# Reading a nanobody interface with acylphosphatase

A proline in a surface loop is the landmark of this site on acylphosphatase from Microbacteriaceae. Its rigid ring offers a compact nonpolar surface, while nearby helices present positively charged lysine and arginine side chains.

Target sequence: MIRRHVLVSGHVQGVGYRYLARKHADRLGIAGWVRNLPDGRVEAEIEGEDAAVETMLRRLEAGPPGSRVTGLEVAERPLAEPAEGAARFQILR

Starting nanobody: DVQLVESGGGLVQPGGSLRLSCAASGFTSGIDYMGWFRQAPGKEREFIGAIDWDDDDTYYAVSEKGRFTISRDNSKNTLYLQMNSLRPEDTAVYYCAAYVIVDSGQYLTVDRYWGQGTLVTVSS

Here is the predicted structure of the unmutated complex.
């Protein structure tokens, strides 16, 4: 189990990025969240099994059709305590 | 050989509708996404929307609210774009794209394929 903080730069807002991130996270069993930042970047935290998190990072770097990812900044984070009744990936505002 | 062939473009009056098709063939790996782009004269190519080829889930560029619908025919490997309430500013060459994701376990590649485009002209 590992957790990562991710900042995604490029043309990544308004192209379904957050929606597709949640979809990948649900398929991979990744917990965490994703949101748009006011500066145009996308910010996420992802937590799960090591291999699943590595796969999720590759999906975030590729981005969905219509996006152009120009940078991916990744930092380690401590594991979060599971939220009661909610161990799934969320889109935040 | 990989091929994407768009069809259905043409001249249409403002307020009219048009349905574009894109036939995909020659893909040895499964297609992950297909989508539509357009390029108006003097402008950069613009994303319209895409469909996840696995579960038919669709998503659109924010600017394309409600006038365009993406769908597909699973049995024929064909993508569609239904365009309604067309305006002169919709005049462009419309391109189909296919995305094949290959995950080696250490690297992920995204192979992108483009059709030749089909011209849509919206004019009186």
């Amino acid at each position: 189990m590992i957790r990562r903080h991710v900042l995604v730069s490029g043309h990544v807002q308004g192209v379904g990025y957050r929606y597709l991130a949640r979809k990948h996270a649900d398929r991979l069993g990744i917990a965490g969240w994703v949101r748009n930042l006011p500066d145009g970047r996308v910010e996420a935290e992802i937590e799960g099994e090591d291999a699943a998190v590595e796969t999720m990072l590759r999906r975030l770097e590729a981005g969905p059709p219509g996006s152009r990812v120009t940078g991916l900044e990744v930092a380690e984070r401590p594991l979060a305590e599971p939220a009661e009744g909610a161990a799934r990936f969320q889109i935040l505002r | 050989d990989v091929q994407l062939v768009e069809s259905g473009g043409g001249l249409v009056q403002p307020g009219g509708s048009l349905r574009l098709s894109c036939a995909a063939s020659g893909f040895t790996s499964g297609i992950d996404y297909m989508g539509w782009f357009r390029q108006a004269p003097g402008k950069e190519r613009e994303f319209i929307g895409a469909i996840d080829w696995d579960d038919d889930d669709t998503y659109y560029a924010v600017s394309e609210k409600g006038r365009f619908t993406i769908s597909r025919d699973n049995s024929k490997n064909t993508l569609y774009l239904q365009m309604n309430s067309l305006r002169p500013e919709d005049t462009a060459v419309y391109y189909c794209a296919a995305y094949v994701i290959v995950d080696s376990g250490q690297y992920l590649t995204v192979d992108r394929y483009w059709g030749q485009g089909t011209l849509v002209t919206v004019s009186s």

Residues are numbered sequentially along each chain, without an antibody numbering scheme. The structures, and every verdict on whether binding rises, falls or holds, are computed rather than measured.

At the start, binder residues Y33, F47, A50 and Y99 surround the target's proline, P65. Aspartates in CDR2, the second of the nanobody's three binding loops, pair with target K23 and R27. Each step mutates the binder, building on the best design so far.

## CDR2 and the edge of the site

D56 in CDR2 makes no lasting contact with the target. Does D56G strengthen the binder's hold? Yes, predicted binding improves, and the mutation is kept. G56 makes no lasting contact either. Glycine allows backbone angles that other residues resist, so it may ease the loop's turn.

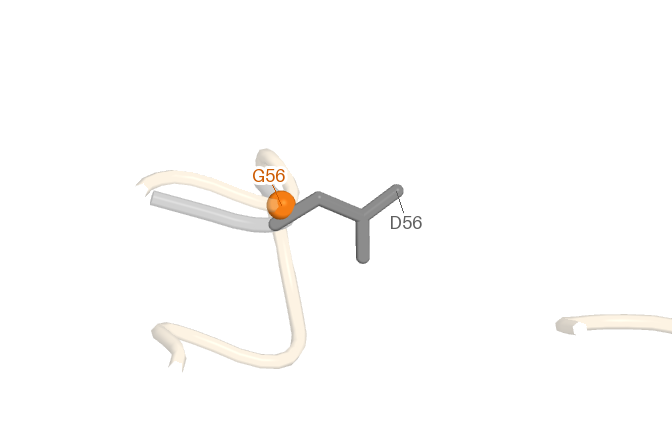
D56G, with no target residue near enough to draw; close-ups show the old side chain in gray, the new in orange and target residues in blue. Here and below, any dashes link polar atoms that lie close in one sampled model; a bond that most other predictions lack is treated as absent in the text.

D54, in the same loop, only grazes target R27. Is binding gained or reduced with D54E? Gained, by prediction, and E54 carries forward. Glutamate keeps the charge and adds reach, yet it too only grazes R27, so the contacts leave the gain unexplained.

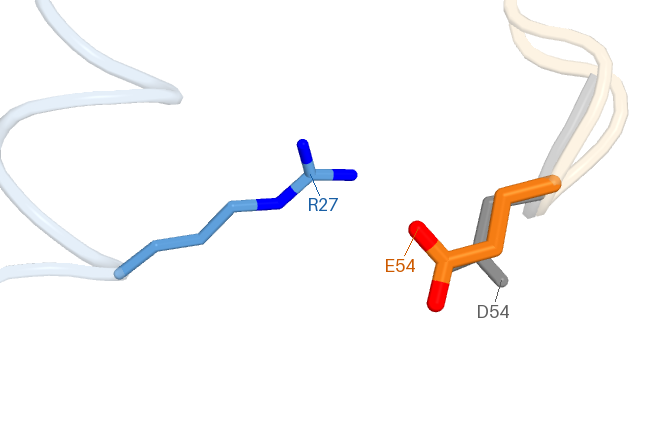
D54E beside target R27.

## The proline patch and the charged helix

Y33 in CDR1 rests against target L20 and P65. How does Y33I stack up against the best design so far? Far behind in predicted binding. The variant has no reliable placement on the target. A short, branched side chain probably cannot fill the space of the tyrosine.

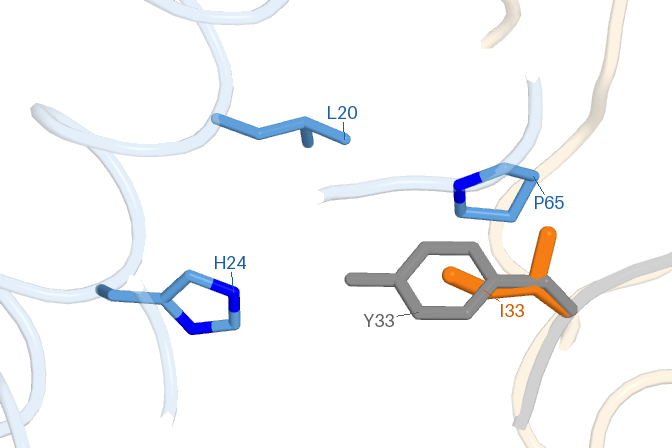
Y33I laid onto the earlier design's pose, with target L20, H24 and P65.

Y33L puts leucine in place of that same ring against target L20 and P65. Would you regret ordering it? Probably, as predicted binding is much worse. The modelled complex is again uncertain, which suggests that hydrophobic character alone is not enough here.

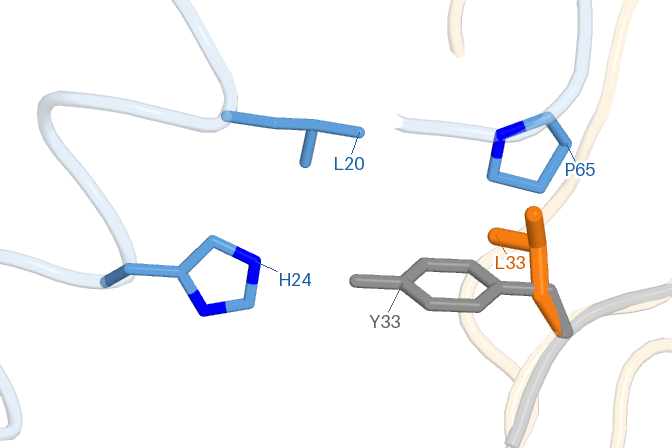
Y33L superimposed on the earlier design's pose, with target L20, H24 and P65.

D55 in CDR2 forms salt bridges, pairings of opposite charges, with target K23 and R27. Does D55F tighten the hold? No, computed binding is far weaker. No dependable bound arrangement emerges. The likely cause is that a bulky neutral ring cannot balance those positive charges.

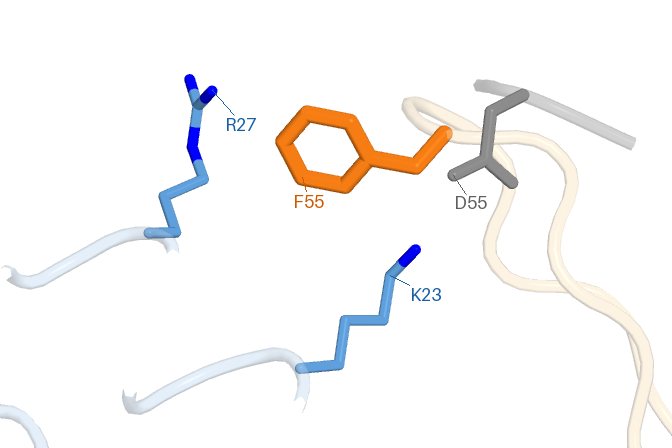
D55F with target K23 and R27.

Y33F removes only the hydroxyl from the CDR1 ring lying against target L20 and P65. Is binding gained or reduced? Sharply reduced, in the prediction. F33 still meets both residues, but binder D57 stops nestling against target Y19, and binder Y59 loses its packing and hydrogen bond with target P65. The hydroxyl may help seat the wider interface, though these contacts do not show how.

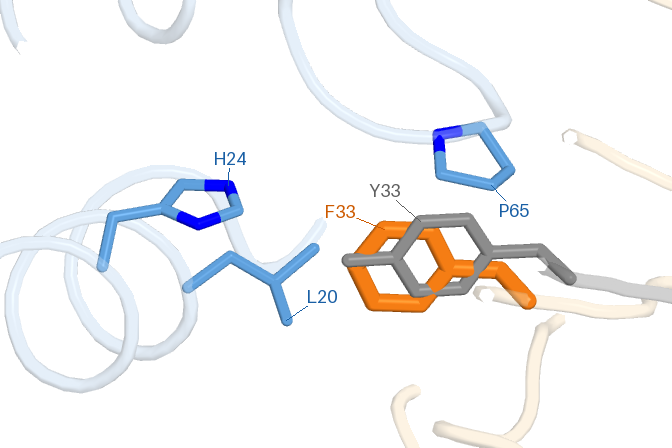
Y33F with target L20, H24 and P65.

## CDR2 and CDR3 across the site

E54 in CDR2 brushes target R27, and Y107 in CDR3 brushes target R58. How does a variant with both E54H and Y107T compare with the best design so far? It is ahead in predicted binding, and both mutations stay. H54 has no persistent target contact, while T107 still only brushes R58. The contacts offer no explanation, and neither mutation can be credited alone.

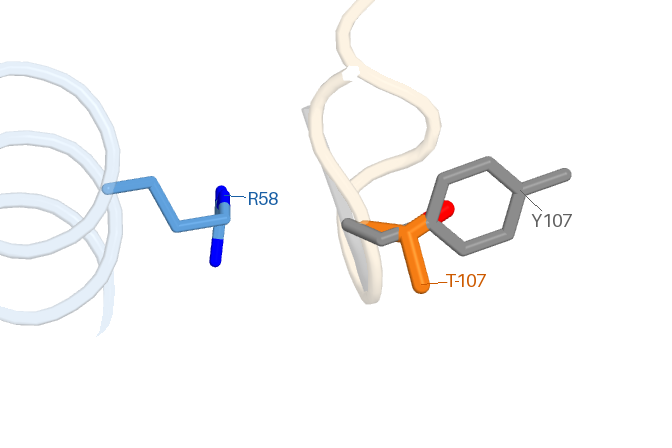
Y107T beside target R58.

D52 in CDR2 makes salt bridges to target K23 and R27. Is D52W an order you would regret? Probably, since modelled binding falls steeply. W52 lies against target K23, H24 and R27 without pairing charges, and binder D55 loses its bridge to R27. Gains elsewhere, including a hydrogen bond from binder Y33 to target H24, apparently cannot make up for the lost salt bridges.

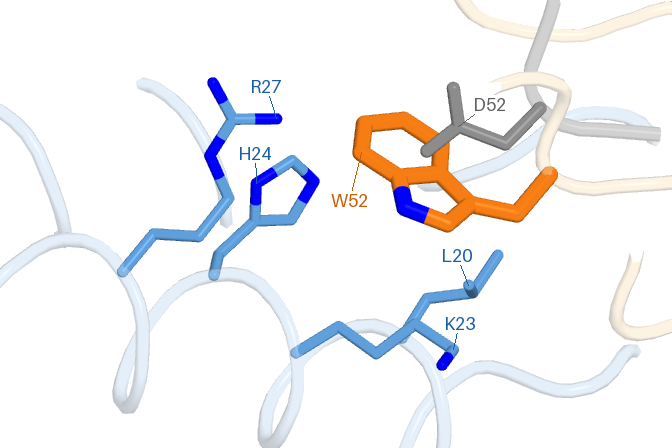
D52W with target L20, K23, H24 and R27.

A50, at the start of CDR2, sets its methyl group against target P65. Does A50Q strengthen the grip? No, binding is predicted to be much weaker. The binder cannot be placed with confidence, plausibly because the longer, polar glutamine crowds the proline.

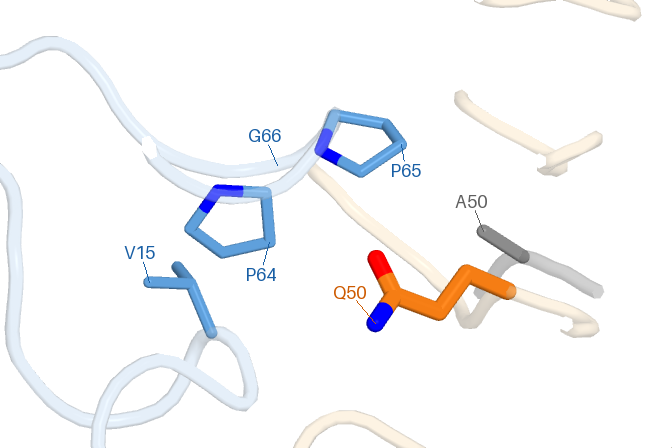
A50Q with target V15, P64, P65 and G66.

I101 in CDR3 makes only glancing contact with target R59. Does binding rise or fall with I101E? Neither: the prediction is about level, so I101 stays. E101 forms a salt bridge with R59, and binder L108 gains contact with target A62. The new charge pair may only repay the cost of shedding water from both partners.

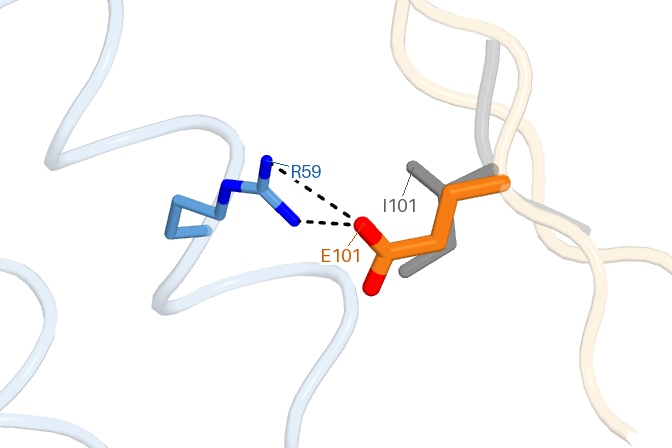
I101E beside target R59.

D57 in CDR2 sits against target Y19, hydrogen-bonds to it and forms a salt bridge with target K23. Where does D57Y stand against the best design so far? Behind it, on computed binding. Y57 still touches Y19 but makes neither polar interaction, and binder D55 loses its bridge to target R27. The carboxylate seems to serve this spot better than added bulk.

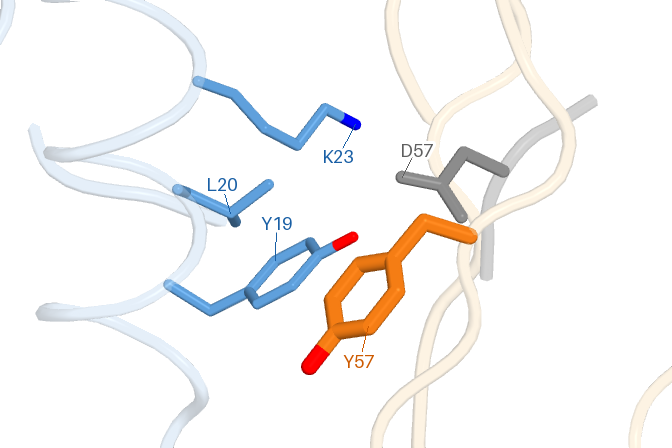
D57Y with target Y19, L20 and K23.

W53 in CDR2 has no sustained contact with the target. Would ordering W53F be cause for regret? Probably, because predicted binding worsens. F53 has no sustained contact either, so the interface gives no direct reason. The larger tryptophan might support the loop's shape.

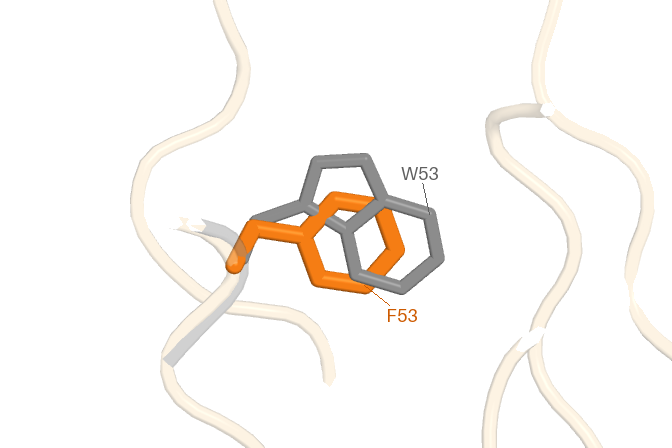
W53F, with no target residue close enough to show.

## Along the proline loop

Y59 in CDR2 lies against target V15, G16, L20 and P65, and hydrogen-bonds to the P65 backbone. Does Y59H strengthen the hold? Yes, modelled binding improves, and H59 is carried forward. It retains the hydrogen bond and the packing with L20 and P65, though the V15 and G16 contacts go and binder F37 leaves target G66. The smaller ring may make that bond with less strain.

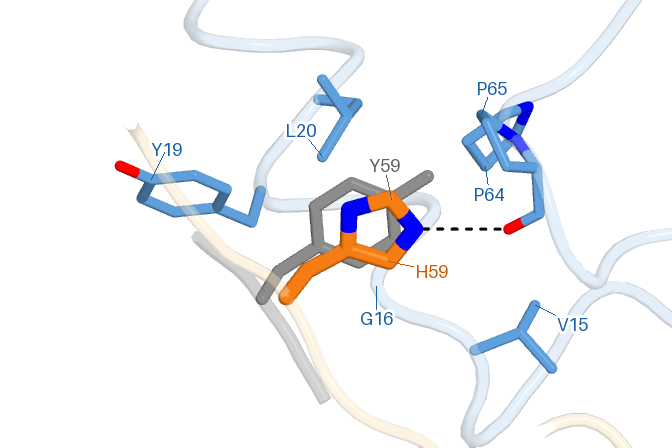
Y59H with target V15, G16, Y19, L20, P64 and P65.

With H59 in the binder, Y33 still rests against target L20 and P65. Is binding gained or reduced with Y33F in this setting? Greatly reduced again, by prediction. F33 keeps both contacts, while binder H59 leaves target L20 and engages V15 and G16. The repeated loss supports a role for the hydroxyl, perhaps in keeping the surfaces aligned.

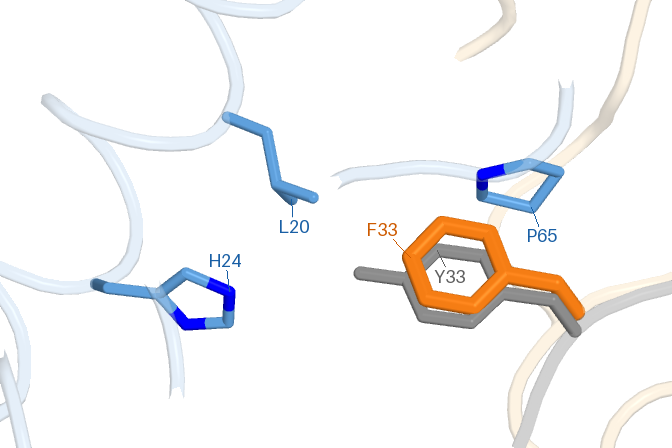
Y33F in the H59 binder, with target L20, H24 and P65.

V110 in CDR3 just reaches target A62. How does V110Y measure up to the best design so far? It trails in predicted binding. Y110 adds a hydrogen bond to the backbone of target G63, but fitting the large ring may cost more than that bond returns.

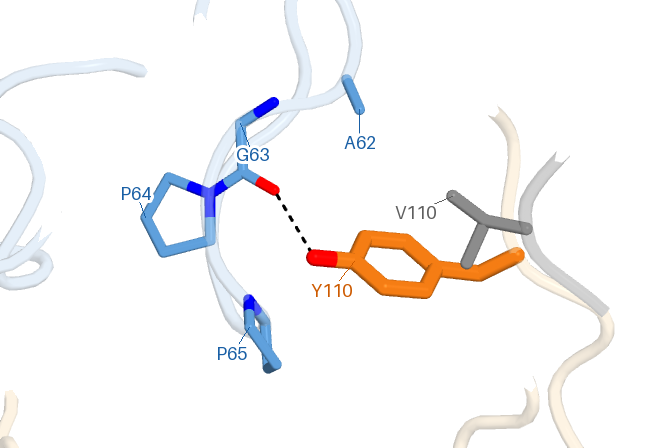
V110Y with target A62, G63, P64 and P65.

## Charge pairs and aromatic contacts

D52Y replaces a CDR2 aspartate that bridges to target K23 and R27. Would you regret this order? Probably, as binding is expected to be far worse. Y52 lies along target K23, H24 and R27 without the salt bridges, and binder D57 loses its hold on target Y19. As with tryptophan, aromatic surface appears a poor substitute for a compact negative charge.

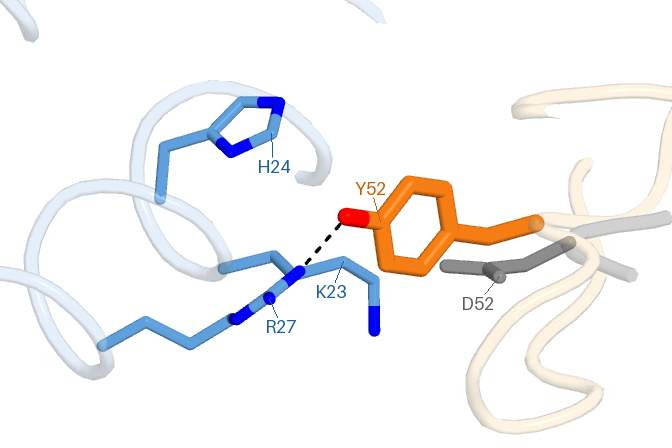
D52Y with target K23, H24 and R27.

Binder Y33 meets target L20 and P65, while binder D57 engages target Y19 and K23. Do Y33V and D57I together strengthen binding? No, they weaken it greatly in the prediction. No trustworthy complex results. Losing either the tyrosine or the charge could be responsible, and this step cannot separate them.

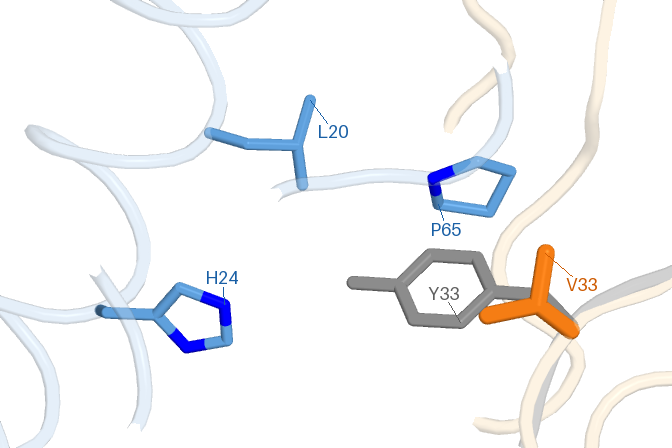
Y33V laid over the earlier design's pose, with target L20, H24 and P65.

D57 in CDR2 bonds with target Y19 and K23, and Y99 in CDR3 leans on target P65. Is binding gained or reduced with D57T plus Y99I? Heavily reduced, as computed, and the binder's position is left uncertain. Threonine cannot form the salt bridge and isoleucine offers the proline no flat face, but their shares of the loss are unknown.

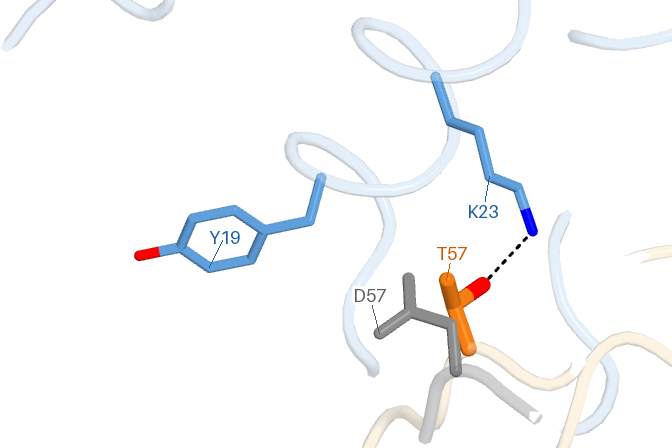
D57T with target Y19 and K23.

## The whole interface

The best design overall carries D54H, D56G, Y59H and Y107T, and its predicted binding is far better than that of the start.

Its sequence: DVQLVESGGGLVQPGGSLRLSCAASGFTSGIDYMGWFRQAPGKEREFIGAIDWHDGDTHYAVSEKGRFTISRDNSKNTLYLQMNSLRPEDTAVYYCAAYVIVDSGQTLTVDRYWGQGTLVTVSS

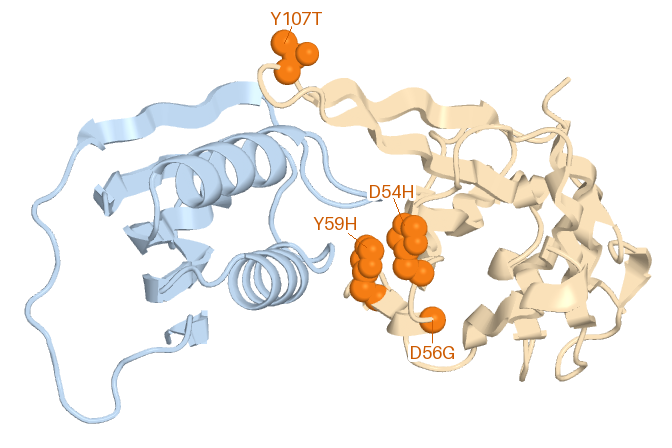
The final complex, with the target pale blue, the binder pale orange and side chains that differ from the start as orange spheres.

Around target P65 and L20, the predictions favor a binder with tyrosine at 33, hydroxyl included, a small alanine at 50, and histidine over tyrosine at 59. Binder F47 and Y99 complete this enclosure, though neither is tested alone. Facing target Y19, K23 and R27, they favor short, negatively charged aspartates at binder positions 52, 55 and 57.

The modelled interface also includes a backbone hydrogen bond between binder V62 and target G14, and contacts from binder D103, G105 and L108 to the target's R58 and R59 patch, all untested by mutation. At the binder's margins, the predictions prefer G56, W53, V110 and the pairing of H54 with T107.

They disfavor aromatic rings in place of the contacting aspartates, glutamine at 50 and every replacement tried for Y33. An added salt bridge or hydrogen bond at the rim does not by itself promise better predicted binding.